Student: The target is a NIPSNAP domain-containing protein from Pseudomonadota, and the binder is an antibody Fv.

Target sequence: MIIARWYCQARFGHKQELLAKTREWWTTIGREIGQTDYTITTGSIGAAESVVAVDLRVADLATLSAQWDKLAERADHREWGKAIEPLVVSGSTRWEIYRVVE

Starting design: VH: QVQLVQSGAEVKKPGASVKVSCKASGYNFLIYSMHWVRQAPGQGLEWMGRIYPDNGDTKYAPRLQDRVTMTRDTSTSTVYMELSSLRSEDTAVYYCARFSGSSAAYWGQGTTVTVSS VL: DVVMTQSPLSLPVTLGQPASISCKSSQSLYDFFGFNYLNWFQQRPGQSPRRLIYWASNRASGVPDRFSGSGSGTDFTLKISRVEAEDVGVYYCMQTYDSPYTFGQGTRLEIK

Computed backbone of the complex, before any changes:
């Protein structure tokens, strides 16, 4: 079991729109590629209020990779990327992978 | 361990069809796409298409779309590539490959198809 | 179709010296999730290809650390820090951003 975290920072004044676009992605595109076990968070203590993060639980890296490969053929995913670009601090996006300790 | 084992070499005449198999083992067959890539003698690599084994969804290179068909048998973890109306320029080594953006890639051993009159 | 252009197409190198291969795409391979959908493959004589690099800069499992990938968007580079005799072969970049997936022409690496 792993947690994959998508992290970005909202540009000033754009956090609510970024959150709405993030919810839209995981409820539509994310569901269709099998990313259904997720939690969207924003910064509080120790993290800036401008941070938006999505924690996705998946069985392993193999499953995650297979899901991401499905994005290569989706024009709606590319359109979503263009829509969020002006909402996000340039260069702030990243994925981090965590192994769940049992 | 992951293995992709392909069917043996084929010799065909122009106008015939060929069907190459690729049997997968060592992983969950249903979660990865399977790709077909060919290589003519002395030439580079050409992507032919891919199939998702879970639902059978296919995408083909436009250059080959009218002649290629990919299928799978989930009970034997096997994918198939059929190329019809063969021409001499279809002479190549045909590979199945499992690759994805963040995972290890695996290639079959290759299947030589020779088209000669 | 996304066109992938490699240079050089032939690369003679002295053992122990560095090598560098360029790959350019006709459109950006950058995904706003932060990925570049660019792979590097090595094909030794008489063998199936094997993946060296995925997502432009990530070394595949079992690939020696003398191989590195870099670049973003449309311009990508594969580097070998110290060429060894076993590195002889043809190197291909491949994009998986959009269908049809496409390869560069290949770069033949030879020992002088």

How does the antibody sit?

Tutor: Every structure and outcome here is a computational prediction, not a measurement. Numbering runs sequentially along each chain, without an antibody scheme.

In CDR-L1, VL F33 nestles among target W6, W25, W26, L71, H77, W80 and W95, while VL D31 hydrogen-bonds to target H77. VL F35 and W55 lie against target W68. CDR-H3 hydrogen-bonds to target S65 and D69, and salt bridges join VH R50 to target E73 and VL D98 to target R78.

Student: What happens with VH I31H and VL F33W together?

Tutor: The pair underperforms the starting design in silico. VH position 31, in CDR-H1, only grazes the target either way. VL W33 keeps the phenylalanine's neighbours but loses the backbone hydrogen bond to target W95, and VL D31 stops packing against target H77. The larger ring may displace the loop, though neither substitution is isolated.

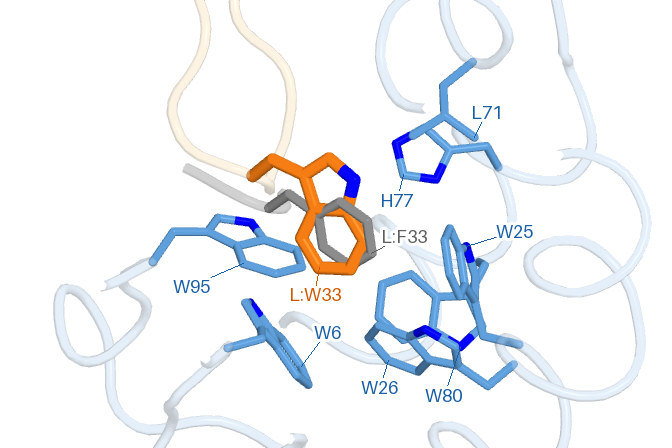
VL F33W among target residues including W6, W80 and W95, with the old side chain gray, the new one orange and the target's residues blue. Only one of the repeated predictions is pictured each time, with dashes for its possible hydrogen bonds; some don't hold up in repeat predictions, and the text doesn't count them.

Student: And VH S103R with VL F33L?

Tutor: That is predicted to weaken binding greatly. In CDR-H3, VH R103 gives up the serine's backbone hydrogen bond to target S65 and merely brushes L61. VL L33 makes backbone hydrogen bonds to target W6 and W95 but no longer reaches W26 or L71. Leucine may underfill the pocket, although the arginine could also contribute.

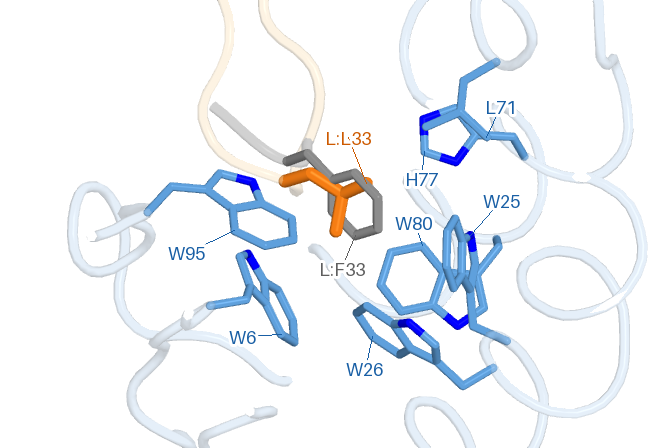
VL F33L with target W6, W26, L71 and W95.

Student: What about VH Y32W, in CDR-H1?

Tutor: It is about level by the score, so the starting design stays. Tyrosine hydrogen-bonds to the backbone of target A62 and rests against A62 and A66. Tryptophan loses that bond but also covers target S65, perhaps an even trade.

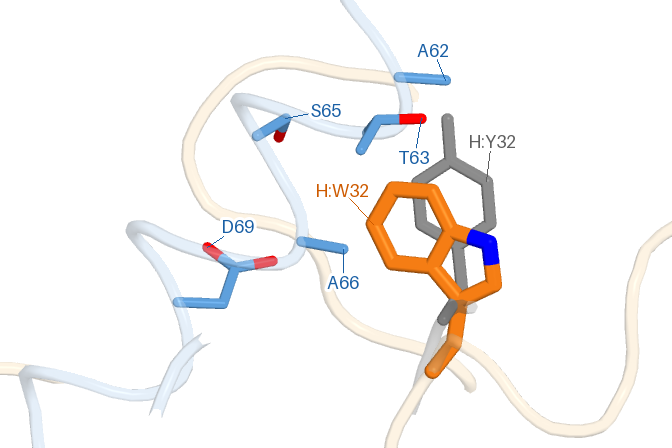
VH Y32W beside target A62, S65 and A66.

Student: How does VH S102L fare?

Tutor: It outperforms the starting design in silico and becomes the best design so far. This CDR-H3 position loses its side-chain hydrogen bond to target S65 but keeps the backbone one, and leucine now lies against target L64, S65 and W68. Covering that largely nonpolar helical surface probably outweighs the hydroxyl's bond.

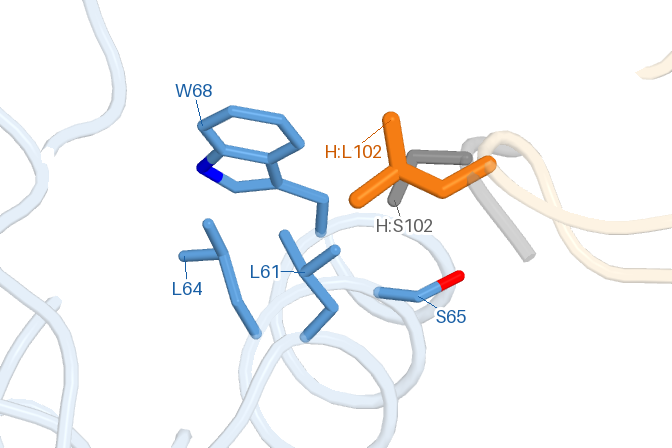
VH S102L beside target L61, L64, S65 and W68.

Student: With that leucine carried forward, what do VL F32G and VL S99L do?

Tutor: Together they are predicted to strengthen binding, and both join the best design so far. VL F32 lies across target G81, I84, E85, V88 and T93, whereas glycine makes only glancing contact. In CDR-L3, VL L99 reaches target E73, where serine has no steady partner. VL F33 also gains a backbone hydrogen bond to target W6, and VL D98 adds packing against target R78. Glycine may let CDR-L1 settle, but the credit cannot be divided.

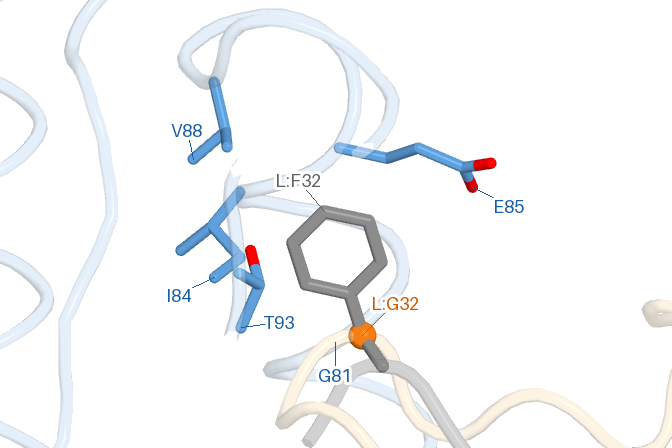
VL F32G with target G81, I84, E85, V88 and T93.

Student: What does VL F33E do to that design?

Tutor: It makes it far less likely to bind, by the model. Glutamate retains the backbone hydrogen bonds to target W6 and W95 but loses touch with W26 and L71. Burying a charge among tryptophans is probably costly, and this lone substitution shows that the side chain matters even when the backbone bonds survive.

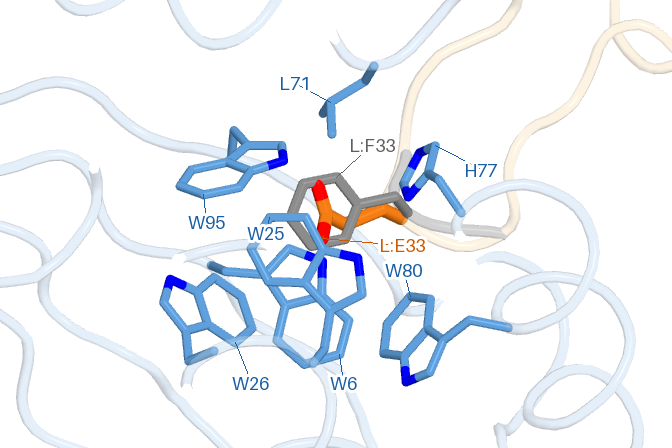
VL F33E among target W6, W25, W26, L71, H77, W80 and W95.

Student: And VH G101D, in CDR-H3?

Tutor: Predicted binding hardly changes, so glycine stays. The backbone hydrogen bond to target D69 persists, but aspartate brings a like charge near that residue. A new hydrogen bond from VH S103 to target S65 may offset the repulsion.

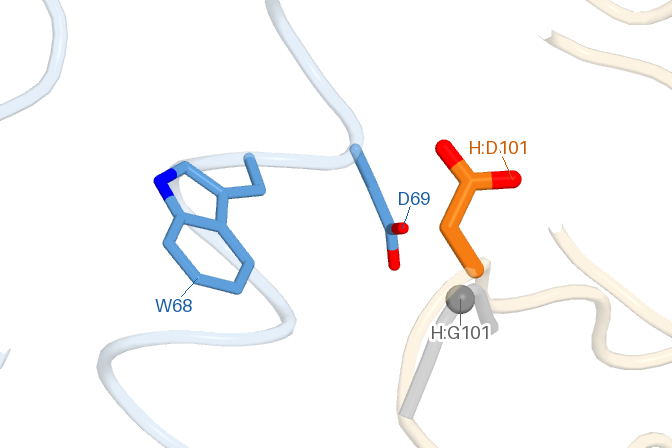
VH G101D beside target W68 and D69.

Student: Suppose the step is VH G101T with VL Y97W?

Tutor: It roughly ties the best design so far in silico, and neither is kept. VH T101 adds a side-chain hydrogen bond to target D69 and contact with W68. In CDR-L3, VL W97 leans on target R78 as tyrosine does, adding a backbone hydrogen bond. Meanwhile VL L99 loses target E73, so gains and losses may cancel.

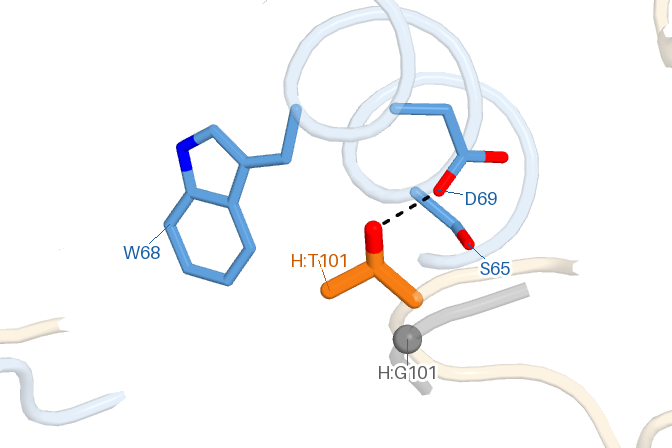
VH G101T with target S65, W68 and D69.

Student: What comes of VL G32N?

Tutor: The design is about as likely to bind, by the model, and glycine remains. Asparagine hydrogen-bonds to the backbone of target G81 and lies against G81 and E85. These contacts bring no clear advantage over glycine's faint ones, but they suggest the position has room for a modest polar side chain.

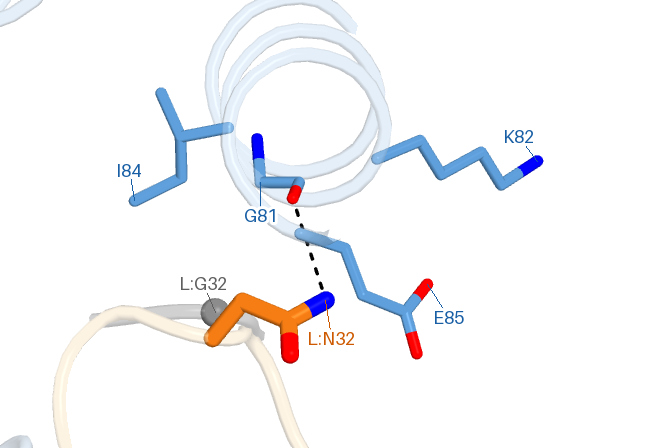
VL G32N near target G81, K82, I84 and E85.

Student: How about VL Y37Q plus VL D98E?

Tutor: They are neither superior nor inferior by the score, and are not adopted. In CDR-L1, VL Q37 loses tyrosine's contact with target A72, while VL E98 preserves the salt bridge and packing with target R78. VL D31 lets go of target H77, and VL F33 loses its backbone bond to target W6 while gaining contact with W68. The contacts do not explain why those losses cost so little.

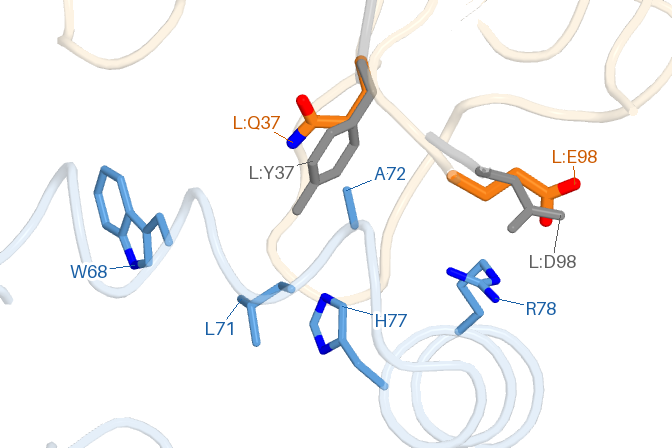
VL D98E and VL Y37Q with target W68, A72, H77 and R78.

Student: What follows from VH Y52W and VH S100L?

Tutor: Performance in silico is essentially unchanged, so neither carries forward. In CDR-H2, VH W52 rests against target K70, which tyrosine only skims. In CDR-H3, VH L100 exchanges a hydrogen bond to target S65 for packing against D69. VH S103 picks up bonds to target S65, perhaps compensating, while VH L102 loses target L64.

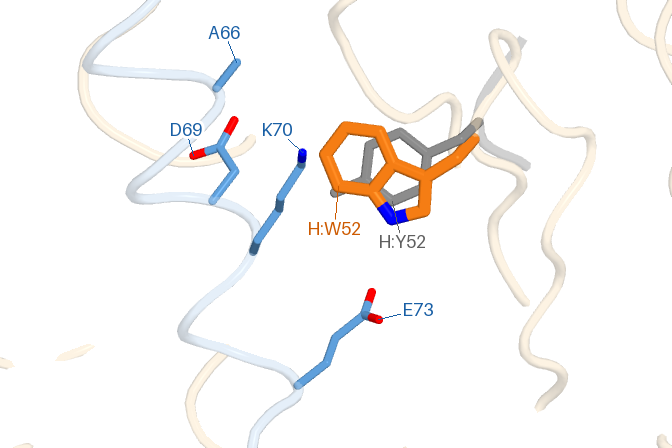
VH Y52W near target A66, D69, K70 and E73.

Student: And VL T96M, in CDR-L3?

Tutor: It is on a par by the score, and threonine stays. Either side chain only brushes target A72, so the position seems peripheral. VH S103 again gains hydrogen bonds to target S65, without evident benefit.

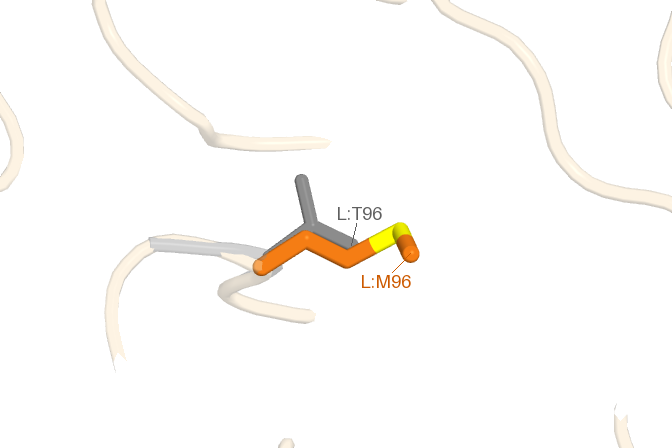
VL T96M, with no target residue close enough to be drawn.

Student: What is the effect of VL D31R?

Tutor: It underperforms the best design so far by a wide margin in silico. Arginine hydrogen-bonds to the backbone of target L71, A72 and R74, but loses aspartate's bond to H77 and puts positive charge beside R78. VL F33 also loses its backbone bonds to target W6 and W95. Repulsion and a disturbed loop plausibly outweigh the new bonds.

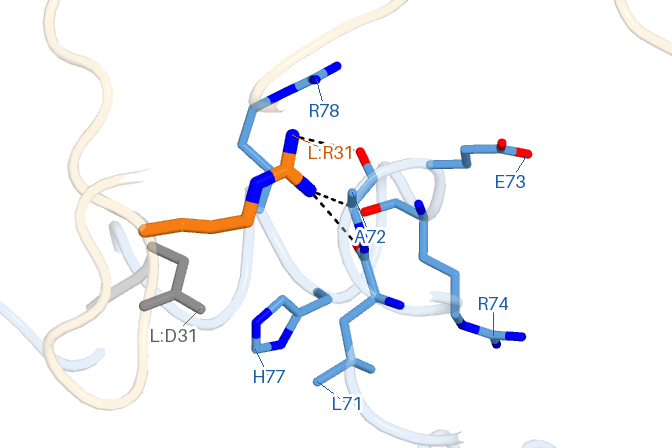
VL D31R with target L71, A72, R74, H77 and R78.

Student: How do VH R50Y and VH S100H compare?

Tutor: That pair is far inferior by the score. In CDR-H2, VH Y50 still touches target E73 but cannot form arginine's salt bridge. VH H100 swaps the bond to target S65 for packing against D69, and VH L102, VL D98 and VL L99 each lose some packing. Leucine at VH position 100 makes a similar swap in a neutral step, so I suspect the lost salt bridge, though nothing isolates it.

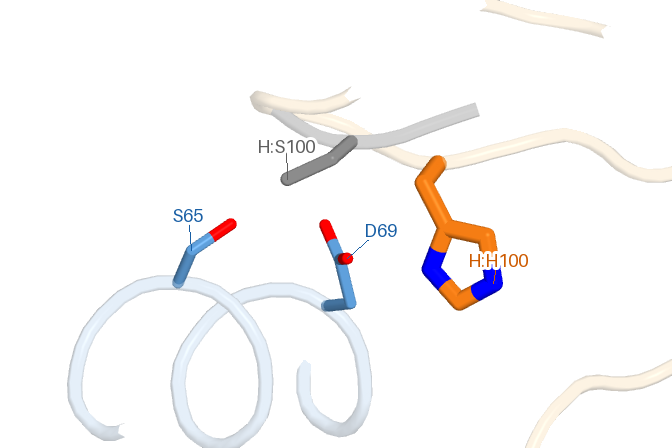
VH S100H beside target S65 and D69.

Student: What about VL D31T with VL F33N?

Tutor: Binding is predicted to weaken sharply. VL T31 scarcely reaches target H77, which now hydrogen-bonds to VL N33 and Y37. The asparagine keeps the backbone bonds but packs only against target H77 and W80. A small polar side chain probably leaves the pocket underfilled, although the threonine may share the blame.

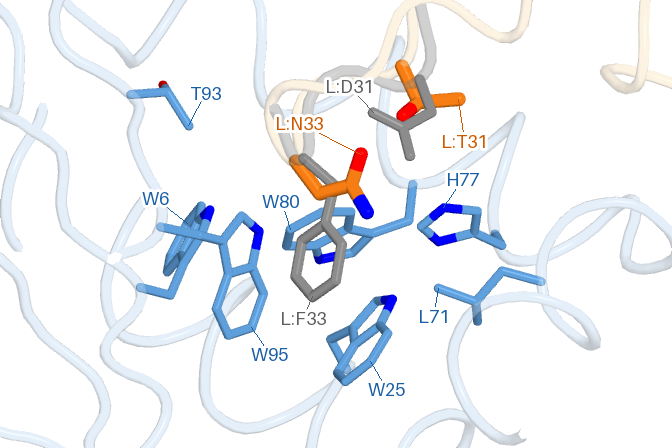
VL F33N and VL D31T with target W6, H77, W80 and W95.

Student: And VL D31I alone?

Tutor: It is less likely to bind, by the model, than the best design so far. Isoleucine lies against target H77 and R78, but its side chain cannot replace aspartate's hydrogen bond to H77. A short acidic residue seems better suited beside this histidine and arginine.

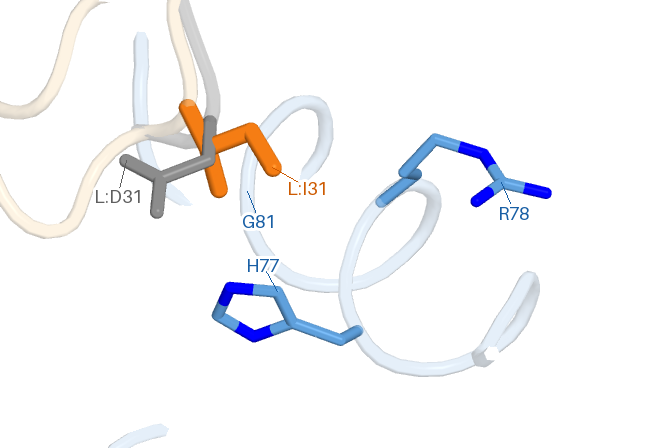
VL D31I near target H77, R78 and G81.

Student: What does VH K59E do, in CDR-H2?

Tutor: It heavily underperforms in silico. Lysine only grazes target E73, and glutamate has no steady contact. Elsewhere, VH R50 gains packing against target E73 and VL D98 loses packing against target R78. These small shifts do not explain so large a drop, though reversing a charge near acidic target E73 may contribute.

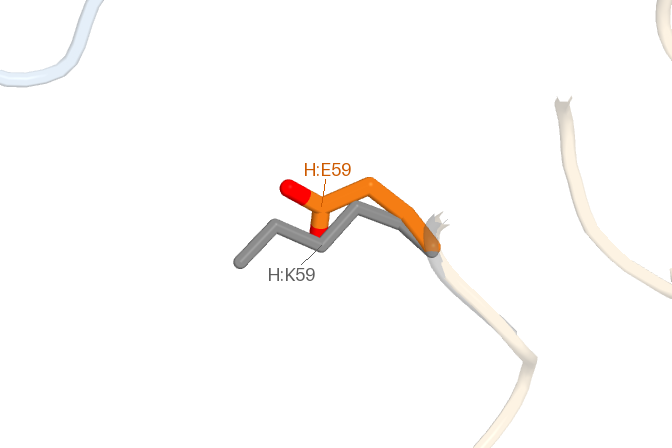
VH K59E, with the old binder laid onto the new pose and no target residue close enough to be drawn.

Student: Which design is best overall?

Tutor: The one carrying VH S102L, VL F32G and VL S99L. It is far superior to the start by the score, and its interface is predicted with confidence.

Final design: VH: QVQLVQSGAEVKKPGASVKVSCKASGYNFLIYSMHWVRQAPGQGLEWMGRIYPDNGDTKYAPRLQDRVTMTRDTSTSTVYMELSSLRSEDTAVYYCARFSGLSAAYWGQGTTVTVSS VL: DVVMTQSPLSLPVTLGQPASISCKSSQSLYDGFGFNYLNWFQQRPGQSPRRLIYWASNRASGVPDRFSGSGSGTDFTLKISRVEAEDVGVYYCMQTYDLPYTFGQGTRLEIK

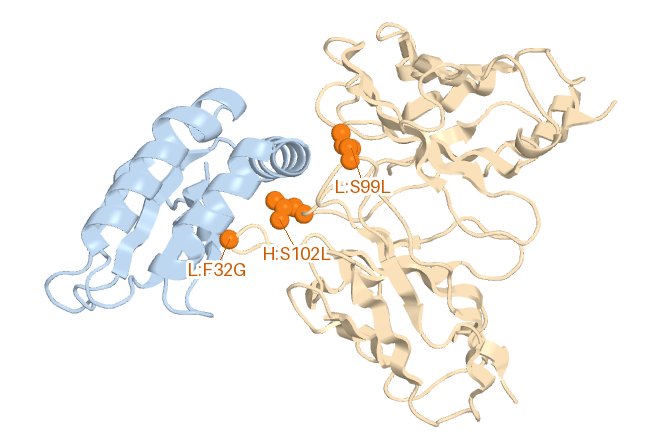
The whole final complex, with the target pale blue, the binder pale orange and the side chains that differ from the start as orange spheres.

Student: So what does this target want from a binder?

Tutor: The predictions favor phenylalanine at VL position 33, filling the target's tryptophan-rich pocket while its backbone bonds to target W6 and W95. They favor aspartate at VL position 31 beside target H77, and leucine at VH position 102 against target L64, S65 and W68. VL G32 and L99 are favored as a pair, with asparagine tolerated in place of the glycine. The best design also keeps aromatic VL F35 and W55 against target W68, a positive VH R50 opposite target E73, and an acid at VL position 98 opposite target R78.

They argue against glutamate at VL position 33 and, less directly because those steps are paired, against leucine, asparagine or tryptophan there, or tyrosine at VH position 50. They also disfavor arginine or isoleucine at VL position 31 and glutamate at VH position 59. Larger aromatic rings around the edge bring no clear predicted gain, so the model favors matching shape and charge over simply adding contacts.